What is the target here? It is the protein component of ribonuclease P from an unclassified member of the Nitrospirota, and the sequence shown may be just one domain of it. Ribonuclease P is the enzyme that trims the leading end of precursor transfer RNAs.

Target sequence: MARLSEDRSFFLKKSGDIERVKKTGRRLPTPLFNLMSCRSDMPHARVGVIVGKRLGGAVVRNRAKRLFRELARRVRGRLVPGRDLLIFPRHGALEAAPLVLQEAWLAALRQQALMRSSEEA

Where does the binder sit? The site is built mostly from helical residues of the target: His91, Gly92, Glu95, Pro98, Leu99, Val100, Glu103, Ala104 and Ala107. Beside them lie Thr30 at the end of a strand and the loop residues Pro31, Leu32, Arg90, Ala96 and Ala97. Much of this surface is nonpolar, but Glu95 and Glu103 bring negative charge and Arg90 brings positive charge.

And what is the binder? It is a nanobody, a single antibody domain that reaches its target mainly through three loops, CDR1, CDR2 and CDR3. Its residues are counted straight along the chain, not by an antibody numbering scheme.

Starting binder sequence: DVQLQASGGGSVQAGGSLRLSCVASQNINTQYLMGWYRQVPGSQRERVALIYLTVSDYAGSVEGRFTISRDNAKNSIYLQMNNLKPEDSAVYYCRADLEGDYWGQGTQVTVSS

Co-folded model of the target and the binder:
């Protein structure tokens, strides 16, 4: 599958999908971001990164969005299908060392059972 | 609410060691981002060390000399400070963060040359 097609189908963009996850999703707070997730009928997981003005100016918000989109891409093939995820970065994510942020991200995914086991095929 | 009590500060000569302790009022689990910050008069608080889940992170100026640790059974975090320098003199604060930001009362560290 082409890389452009994978990104287009992976990242949530439609406001209706985003509002559904905000209203019905399961919330997990962390020190560096909040995670919301819910089921979907899609054959694969999708991820949206939601940055509000309270996080900072445009440069700060774009940096946060880029950071979390990259984190999401790195686990794309390992996410449980049929899940829509929203990530709400907090200011602490921009100050955290990369290893701390990565550990927070992976731990949150595991806590919400969003990572596939290699043995469950 | 999480209440934090920091202790272990004091005066020491350069090259000496101190161990700071911070006790929390409730069970702090690995989900809390815990840390130590320090402040000298006229400056902003600066990060010294963080501990979250299985990872720790340090400011460059203290790396290799300071060690943060956590004892969940005692609801505590610690900062072992070795090879202290006069520039380490500051009030040290502990912090707990999850959905709220909680700070302890400071403990003074003074390092004389």
């Amino acid at each position: 599958m082409a890389r452009l097609s994978e990104d287009r189908s992976f990242f949530l963009k439609k406001s209706g999908d985003i509002e559904r996850v905000k209203k019905t999703g399961r919330r997990l707070p962390t020190p560096l971001f909040n995670l919301m997730s819910c089921r979907s009928d899609m054959p694969h997981a999708r991820v949206g990164v939601i940055v509000g003005k309270r996080l900072g100016g445009a440069v700060v918000r774009n940096r946060a969005k880029r950071l979390f989109r990259e984190l999401a891409r790195r686990v794309r093939g390992r996410l449980v299908p049929g899940r829509d995820l929203l990530i709400f970065p907090r200011h602490g994510a921009l100050e955290a060392a990369p290893l701390v942020l990565q550990e927070a991200w992976l731990a949150a995914l595991r806590q919400q059972a969003l990572m596939r086991s290699s043995e469950e095929a | 609410d999480v209440q934090l009590q920091a202790s272990g500060g004091g005066s020491v000569q350069a090259g000496g060691s101190l161990r700071l302790s911070c006790v929390a009022s409730q069970n702090i689990n690995t989900q809390y981002l815990m840390g130590w910050y320090r402040q000298v008069p006229g400056s902003q608080r600066e990060r010294v060390a963080l501990i979250y889940l299985t990872v720790s992170d340090y400011a460059g100026s203290v790396e290799g000399r300071f060690t943060i640790s956590r004892d969940n059974a005692k609801n505590s975090i610690y900062l072992q400070m070795n090879n202290l320098k006069p520039e380490d003199s500051a009030v040290y604060y502990c912090r707990a963060d999850l959905e709220g930001d909680y700070w302890g009362q400071g403990t003074q560290v003074t390092v004389s040359s």

How are the changes judged? Each round compares a variant with the parent sequence, meaning the best design so far, and the parent changes only when a variant is predicted to beat it. Every structure and every outcome here is computed, not measured, so real experiments could tell a different story.

I need a binder at least as good as the parent sequence. Does the p.Asp97Leu variant clear that bar? Yes, and it is predicted to surpass it. Position 97 is in CDR3, where the binder's Asp97 forms a salt bridge with the target's Arg90. Leu97 gives that up and rests against the target's Pro31 instead. Elsewhere, the binder's Tyr52 gains contact with Glu103, while its Gln31 loses a hydrogen bond to Gln111. A likely reason is that a nonpolar side chain suits the nonpolar proline better than a charged one does. Leu97 is carried into the parent sequence.

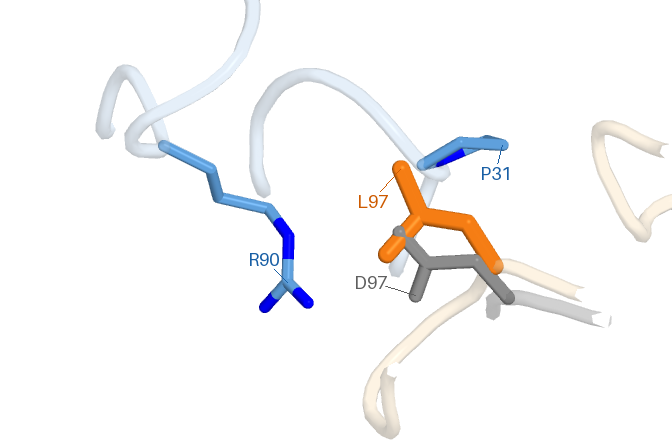
Close-up of p.Asp97Leu, with the old side chain in gray, the new one in orange and the target's Pro31 and Arg90 in blue. Throughout, dashed lines are the polar contacts of just the one model drawn; the description keeps to bonds found in a majority of the models.

Thinking about p.Leu97Met for the binder. Is it worth it? Not for binding; no real change is predicted. Leu97 sits against the target's Pro31, and Met97 makes only a faint contact there. The two side chains are both nonpolar and similar in size, which may be why the swap costs so little. The parent sequence keeps Leu97.

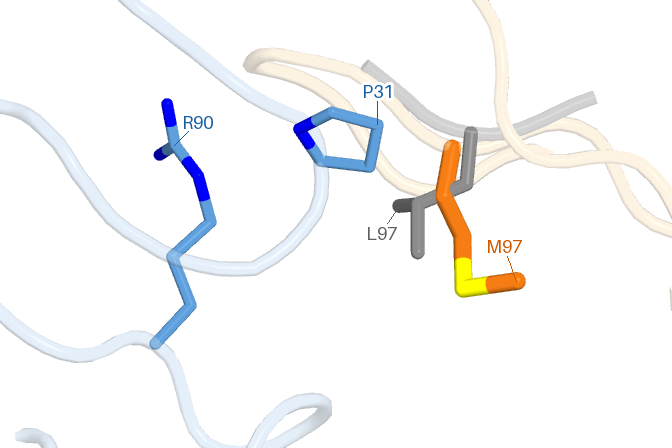
Close-up of p.Leu97Met beside the target's Pro31 and Arg90.

Does p.Thr54Val + p.Leu97Phe + p.Leu98Gln weaken or strengthen the association of the binder with the target? It weakens it, and by a large margin in the prediction. In the parent sequence, Thr54 in CDR2 hydrogen-bonds to the target's Glu103 and Leu97 touches Pro31. Leu98 lies against Thr30 and Pro31, and its backbone hydrogen-bonds to Arg90. With all three substitutions, the model can't place the binder reliably, so there are no new contacts to read. Valine's side chain can't hydrogen-bond and glutamine is polar where leucine is not, so either could plausibly hurt, but the round can't say which substitution matters most. The parent sequence stands.

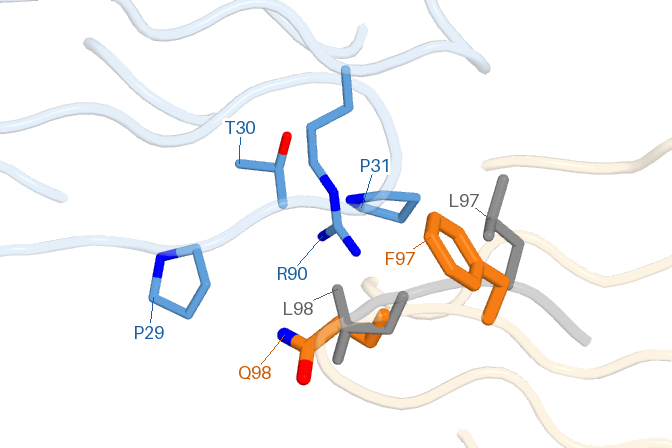
Close-up of p.Leu97Phe and p.Leu98Gln near the target's Thr30, Pro31 and Arg90.

Is binding to the target preserved in the p.Val55Tyr variant? No, it is predicted to be greatly reduced. Val55 is a CDR2 residue that nestles against the target's Leu99, Val100 and Glu103. Once tyrosine takes its place, the predicted complex loses any trustworthy arrangement. Tyrosine is much larger than valine, so crowding is a reasonable suspicion. Val55 stays.

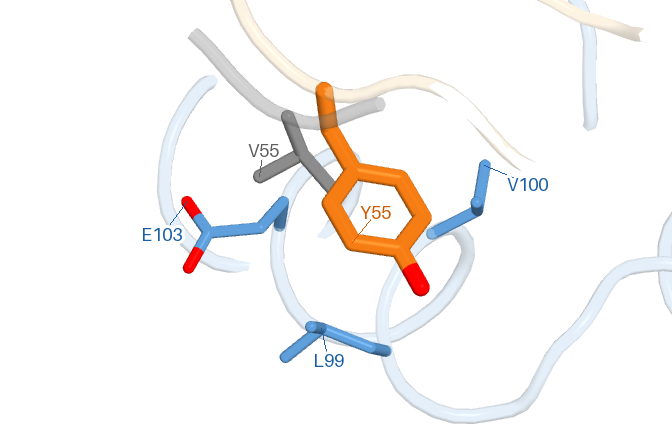
Close-up of p.Val55Tyr with the target's Leu99, Val100 and Glu103.

I need a binder at least as good as the parent sequence. Does the p.Leu98Val variant clear that bar? No, it is predicted to fall short. Leu98 in CDR3 lies against the target's Thr30 and Pro31, while its backbone hydrogen-bonds to Arg90. Val98 keeps the backbone bond but loses both side-chain contacts. Valine is shorter than leucine, and that probably explains the lost contacts. Leu98 is retained.

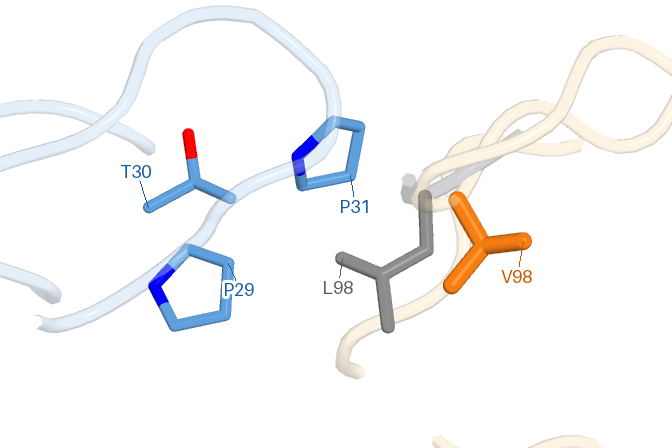
Close-up of p.Leu98Val near the target's Thr30 and Pro31.

Thinking about p.Leu33Gly for the binder. Is it worth it? Probably not; a large drop in binding is predicted. Leu33, in CDR1, rests on the target's Pro31. Glycine has no side chain to offer there, and the model finds no dependable pose for the variant. The missing nonpolar contact is the likeliest cause. The parent sequence is unchanged.

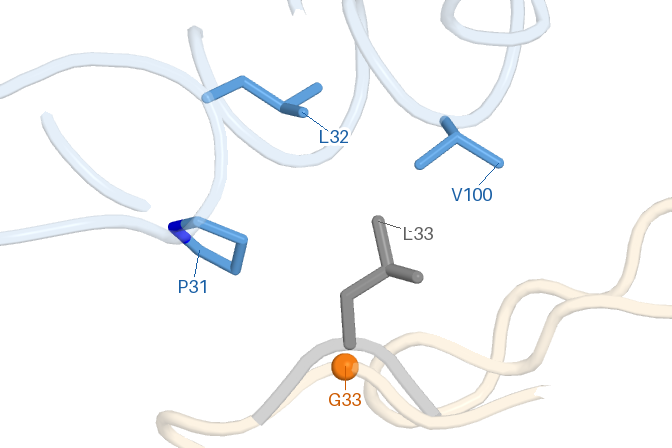
Close-up of p.Leu33Gly, laid onto the earlier design's pose, with the target's Pro31, Leu32 and Val100.

Does p.Thr54Lys weaken or strengthen the association of the binder with the target? It does neither, according to the prediction. Thr54 hydrogen-bonds to the target's Glu103, whereas Lys54 only grazes that residue. Meanwhile the binder's Leu33 picks up a contact with Val100. Lysine's positive charge might be expected to suit the negative glutamate, yet no salt bridge is modelled. The hydrogen bond from Thr54 therefore doesn't look essential. Thr54 remains in the parent sequence.

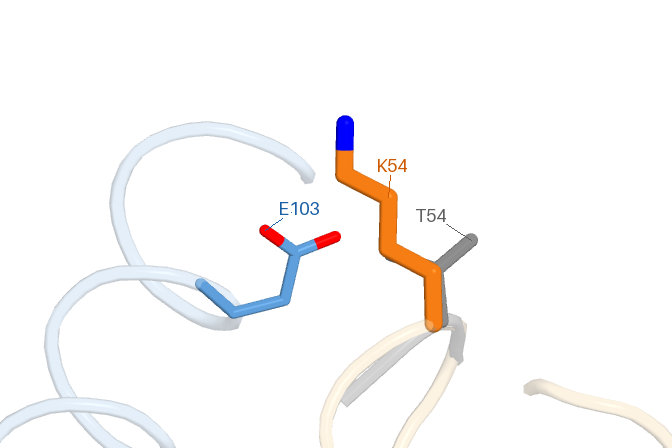
Close-up of p.Thr54Lys beside the target's Glu103.

Is binding to the target preserved in the p.Asp57Ala variant? It is preserved and improved, the prediction says. Asp57, in CDR2, lies against the target's Ala97. The smaller Ala57 has only light contact with Ala97 and Val100, so the gain doesn't come from a closer fit at this position. Elsewhere, the binder's Leu33 now reaches Val100, and the side chain of its framework residue Arg47 hydrogen-bonds to the backbone of Glu95. Removing a charge from beside a nonpolar alanine may be what helps. Ala57 joins Leu97 in the parent sequence.

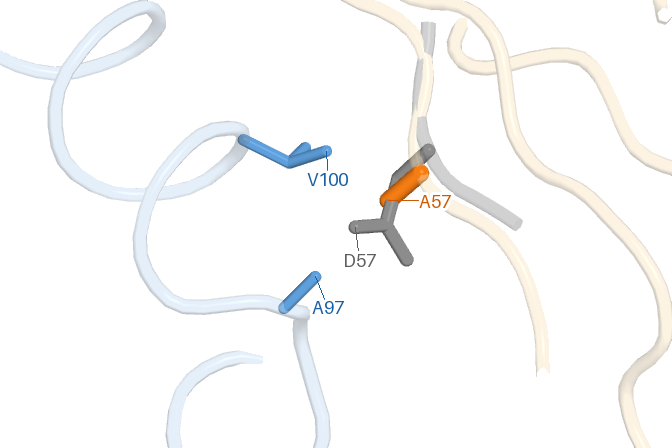
Close-up of p.Asp57Ala with the target's Ala97 and Val100.

I need a binder at least as good as the parent sequence. Does the p.Leu33Trp variant clear that bar? No, it is predicted to fall far short. Leu33 now touches the target's Pro31, Leu32 and Val100, a wholly nonpolar group. Tryptophan is also largely nonpolar, but the model can't settle on a credible pose with it. Its much greater bulk is the probable problem. Leu33 stays.

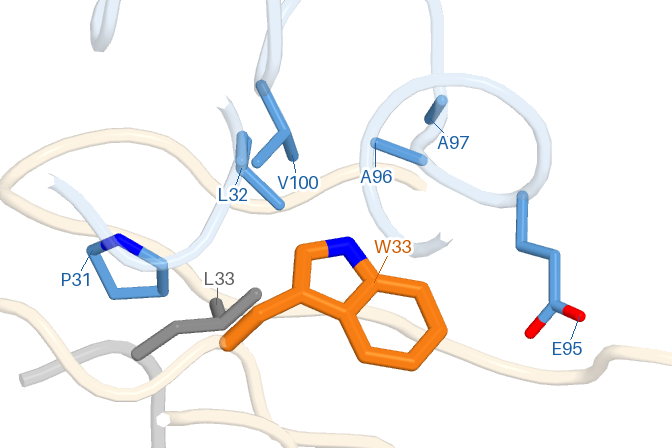
Close-up of p.Leu33Trp among the target's Pro31, Leu32, Glu95, Ala96, Ala97 and Val100.

Thinking about p.Glu99Ser for the binder. Is it worth it? Probably not; binding is predicted to fall sharply. Glu99, in CDR3, forms a salt bridge with the target's Arg27 and also lies against Pro29. Ser99 does neither and has just a slight contact with Pro31. The loss spreads, too: the binder's Val55 no longer touches the target's Leu99, and its Leu98 no longer touches Thr30. Serine is short and uncharged, so it can't replace the glutamate's pairing with arginine. Glu99 is kept.

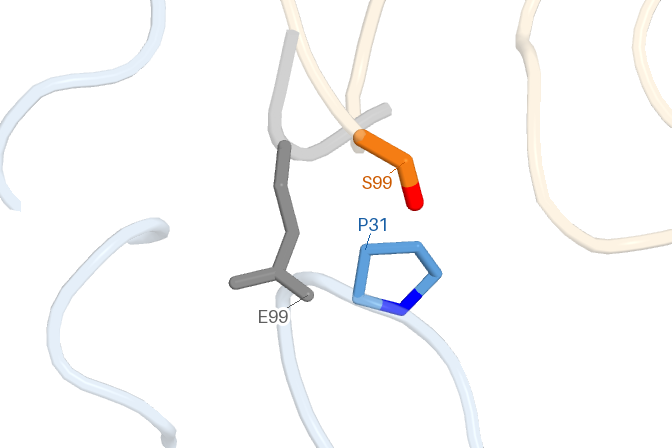
Close-up of p.Glu99Ser near the target's Pro31, with the old binder laid onto the new pose.

Does p.Tyr32Trp + p.Leu33Tyr + p.Leu53Arg weaken or strengthen the association of the binder with the target? It weakens it, and the predicted loss is large. In the parent sequence, Tyr32 in CDR1 has only a marginal contact with the target's Pro31. Leu33 touches Pro31, Leu32 and Val100, and Leu53 in CDR2 lies against Glu103. The triple variant yields no pose worth trusting. Arginine's positive charge should suit Glu103, so the contacts don't explain the failure, nor do they show which substitution is responsible. The parent sequence holds.

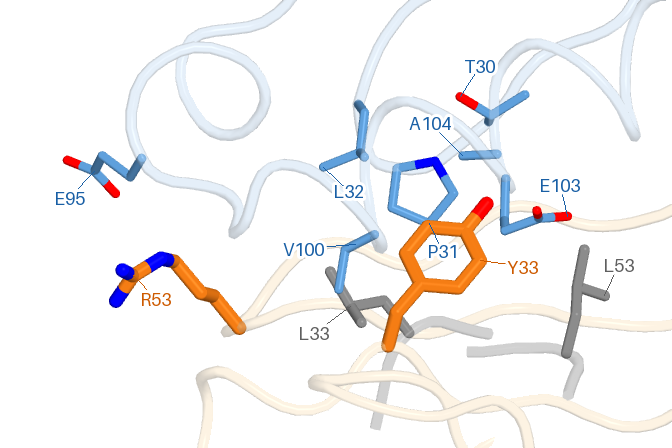
Close-up of p.Leu33Tyr and p.Leu53Arg with the target's Thr30, Pro31, Leu32, Glu95, Val100, Glu103 and Ala104.

Is binding to the target preserved in the p.Leu53Ser variant? Yes, it is predicted to be essentially preserved. Leu53 lies against the target's Glu103. Ser53 keeps that contact and adds a hydrogen bond to the same residue, while the backbones of the binder's Leu98 and Glu99 gain hydrogen bonds to Arg90. Those additions bring no predicted net gain. Perhaps the new polar contacts only make up for the leucine's lost nonpolar bulk. Leu53 remains for now.

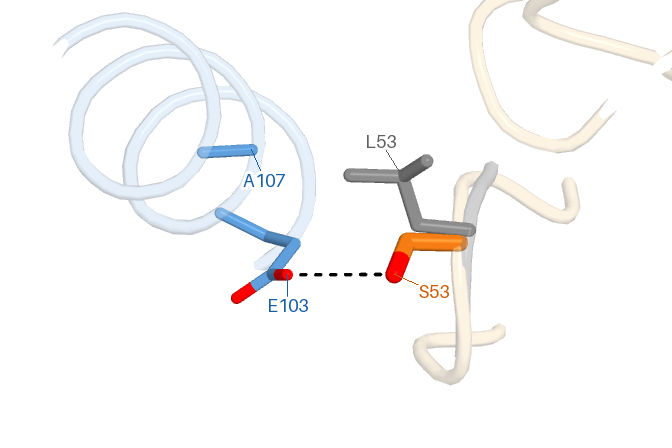
Close-up of p.Leu53Ser with the target's Glu103 and Ala107.

I need a binder at least as good as the parent sequence. Does the p.Tyr52Gln + p.Leu98Phe + p.Glu99Asp variant clear that bar? No, it falls far short in the prediction. Tyr52, in CDR2, is a broad contact, touching the target's Pro31, Val100, Glu103 and Ala104. Leu98 covers Thr30 and Pro31, and Glu99 pairs with Arg27 and touches Pro29. None of this can be traced in the variant, whose pose is unreliable. Glutamine lacks tyrosine's aromatic ring, which may matter, but three substitutions at once leave the blame undivided. All three original residues stay.

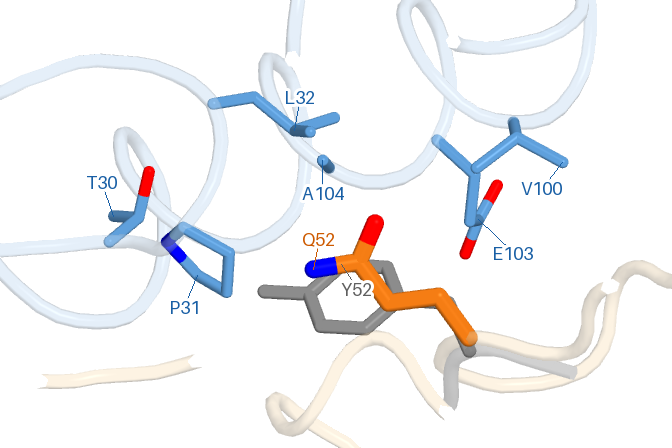
Close-up of p.Tyr52Gln with the target's Thr30, Pro31, Leu32, Val100, Glu103 and Ala104.

Thinking about p.Leu50Phe + p.Tyr52Arg + p.Glu99Asp for the binder. Is it worth it? Probably not; a steep fall in binding is predicted. Leu50, in CDR2, touches the target's Val100, close to where Tyr52 makes its own contacts, while Glu99 holds Arg27 at another part of the site. The combination leaves the model without a convincing pose. Arginine puts a charge where tyrosine meets mostly nonpolar residues, a plausible handicap, though the separate effects can't be untangled. The parent sequence is unchanged.

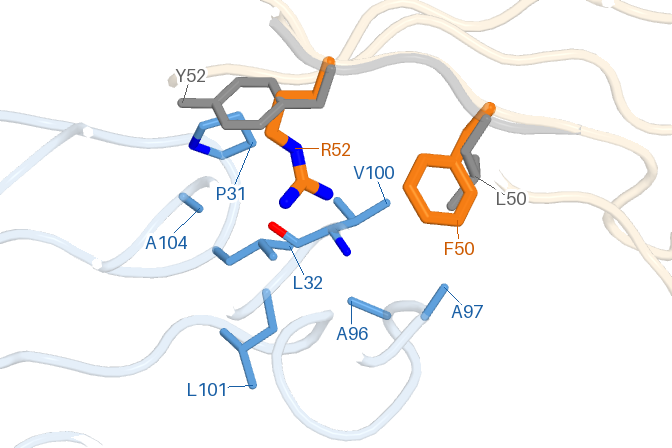
Close-up of p.Leu50Phe and p.Tyr52Arg, laid onto the earlier design's pose, with the target's Pro31, Leu32, Ala96, Ala97, Val100, Leu101 and Ala104.

Does p.Glu99Leu weaken or strengthen the association of the binder with the target? It weakens it, with a large predicted loss. Here Glu99 is the only residue altered, so the effect belongs to this position. Its salt bridge with the target's Arg27 and its contact with Pro29 have no counterpart in the variant, which lacks a dependable pose. Leucine is nonpolar and can't pair with a positive arginine, which is the simplest explanation. Glu99 stays.

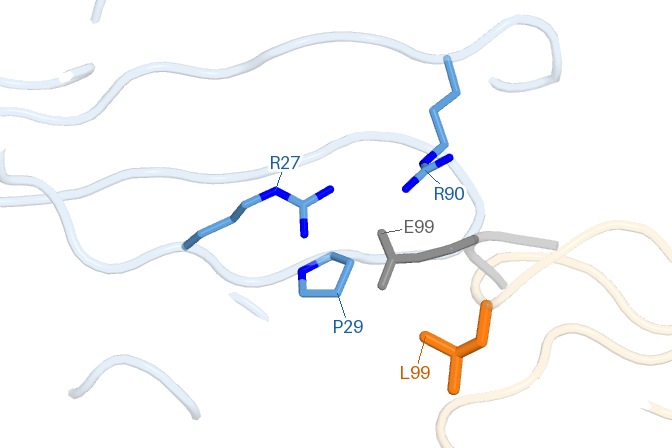
Close-up of p.Glu99Leu, laid onto the earlier design's pose, with the target's Arg27, Pro29 and Arg90.

Is binding to the target preserved in the p.Leu33Tyr + p.Leu50Asp + p.Leu53Arg variant? It is preserved and greatly improved, by prediction. Tyr33 keeps the contacts Leu33 has with the target's Pro31, Leu32 and Val100, and adds Ala96. Asp50 still touches Val100, now meets Ala97 as well, and its side chain hydrogen-bonds to the backbone of Ala97. Arg53 forms a salt bridge with Glu103 and also reaches Ala107.

What does it cost? Glu99 gives up both its salt bridge with Arg27 and its contact with Pro29, and Leu98 loses Thr30. In exchange, the backbones of both residues hydrogen-bond to Arg90, and the binder's Arg47 gains contact with Ala96. The opposite charges of Arg53 and Glu103 probably help, but the three substitutions aren't tested separately. Tyr33 and Arg53 also appear in the earlier failed trio, which has Trp32 and lacks Asp50; either difference could account for the contrast. All three substitutions enter the parent sequence.

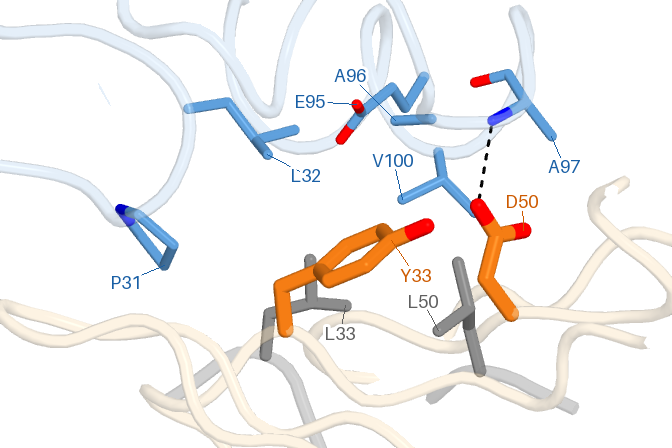
Close-up of p.Leu33Tyr and p.Leu50Asp with the target's Pro31, Leu32, Glu95, Ala96, Ala97 and Val100.

I need a binder at least as good as the parent sequence. Does the p.Tyr33Trp + p.Tyr52Ile + p.Arg53Pro variant clear that bar? No, it is predicted to fall far below it. Tyr33 touches the target's Pro31, Leu32, Ala96 and Val100, Tyr52 touches Pro31 and Ala104, and Arg53 holds Glu103 by a salt bridge. With the trio in place, the model offers no firm pose. Proline carries no charge to pair with Glu103, which may contribute, but the shares of the three can't be separated. The parent sequence stays as it is.

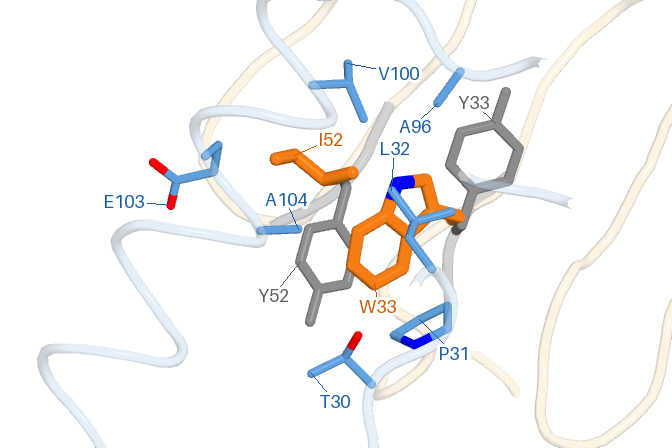
Close-up of p.Tyr33Trp and p.Tyr52Ile, laid onto the earlier design's pose, with the target's Thr30, Pro31, Leu32, Ala96, Val100, Glu103 and Ala104.

Which design comes out best? It is the one carrying p.Leu33Tyr + p.Leu50Asp + p.Leu53Arg + p.Asp57Ala + p.Asp97Leu, predicted to bind far better than the starting binder.

Final binder sequence: DVQLQASGGGSVQAGGSLRLSCVASQNINTQYYMGWYRQVPGSQRERVADIYRTVSAYAGSVEGRFTISRDNAKNSIYLQMNNLKPEDSAVYYCRALLEGDYWGQGTQVTVSS

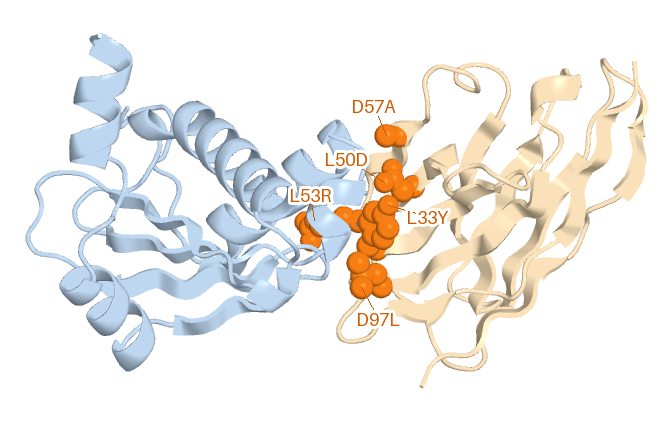
The whole final complex, with the target in pale blue, the binder in pale orange and the side chains that differ from the start as orange spheres.

So what does this target want from a binder? Around the target's Pro31 and Val100, the predictions favor nonpolar or aromatic side chains of the right size. At position 33, leucine works and tyrosine is part of the best design, while glycine and tryptophan each fail on their own. Val55 should stay small, since tyrosine there is predicted to be very harmful. Leu98 is better than valine, and position 97 accepts leucine or methionine in preference to aspartate. Tyr52 looks worth keeping, although its replacements are only ever tried alongside other substitutions.

Where does charge belong? Opposite the target's Glu103, Arg53 makes a salt bridge in the best design, though leucine and serine at that position are predicted to be about equal to each other. Asp50 finds a partner in the backbone of Ala97, but its own share of the gain is unproven. Near that same alanine, position 57 does better with alanine than with aspartate. Glu99 should be kept, as both serine and leucine are predicted to do great damage. Its exact role is less certain, because the best design lacks its salt bridge with Arg27 and shows a backbone hydrogen bond to Arg90 instead.

Is anything left open? Position 54 seems forgiving, with threonine and lysine predicted to be equivalent. In the final model, the binder's Arg95 forms a salt bridge with the target's Glu95, its Asp101 hydrogen-bonds to His91, and the side chain of its Arg47 hydrogen-bonds to the backbone of Glu95. None of these three is ever varied, so keeping them is the cautious choice, not a tested rule.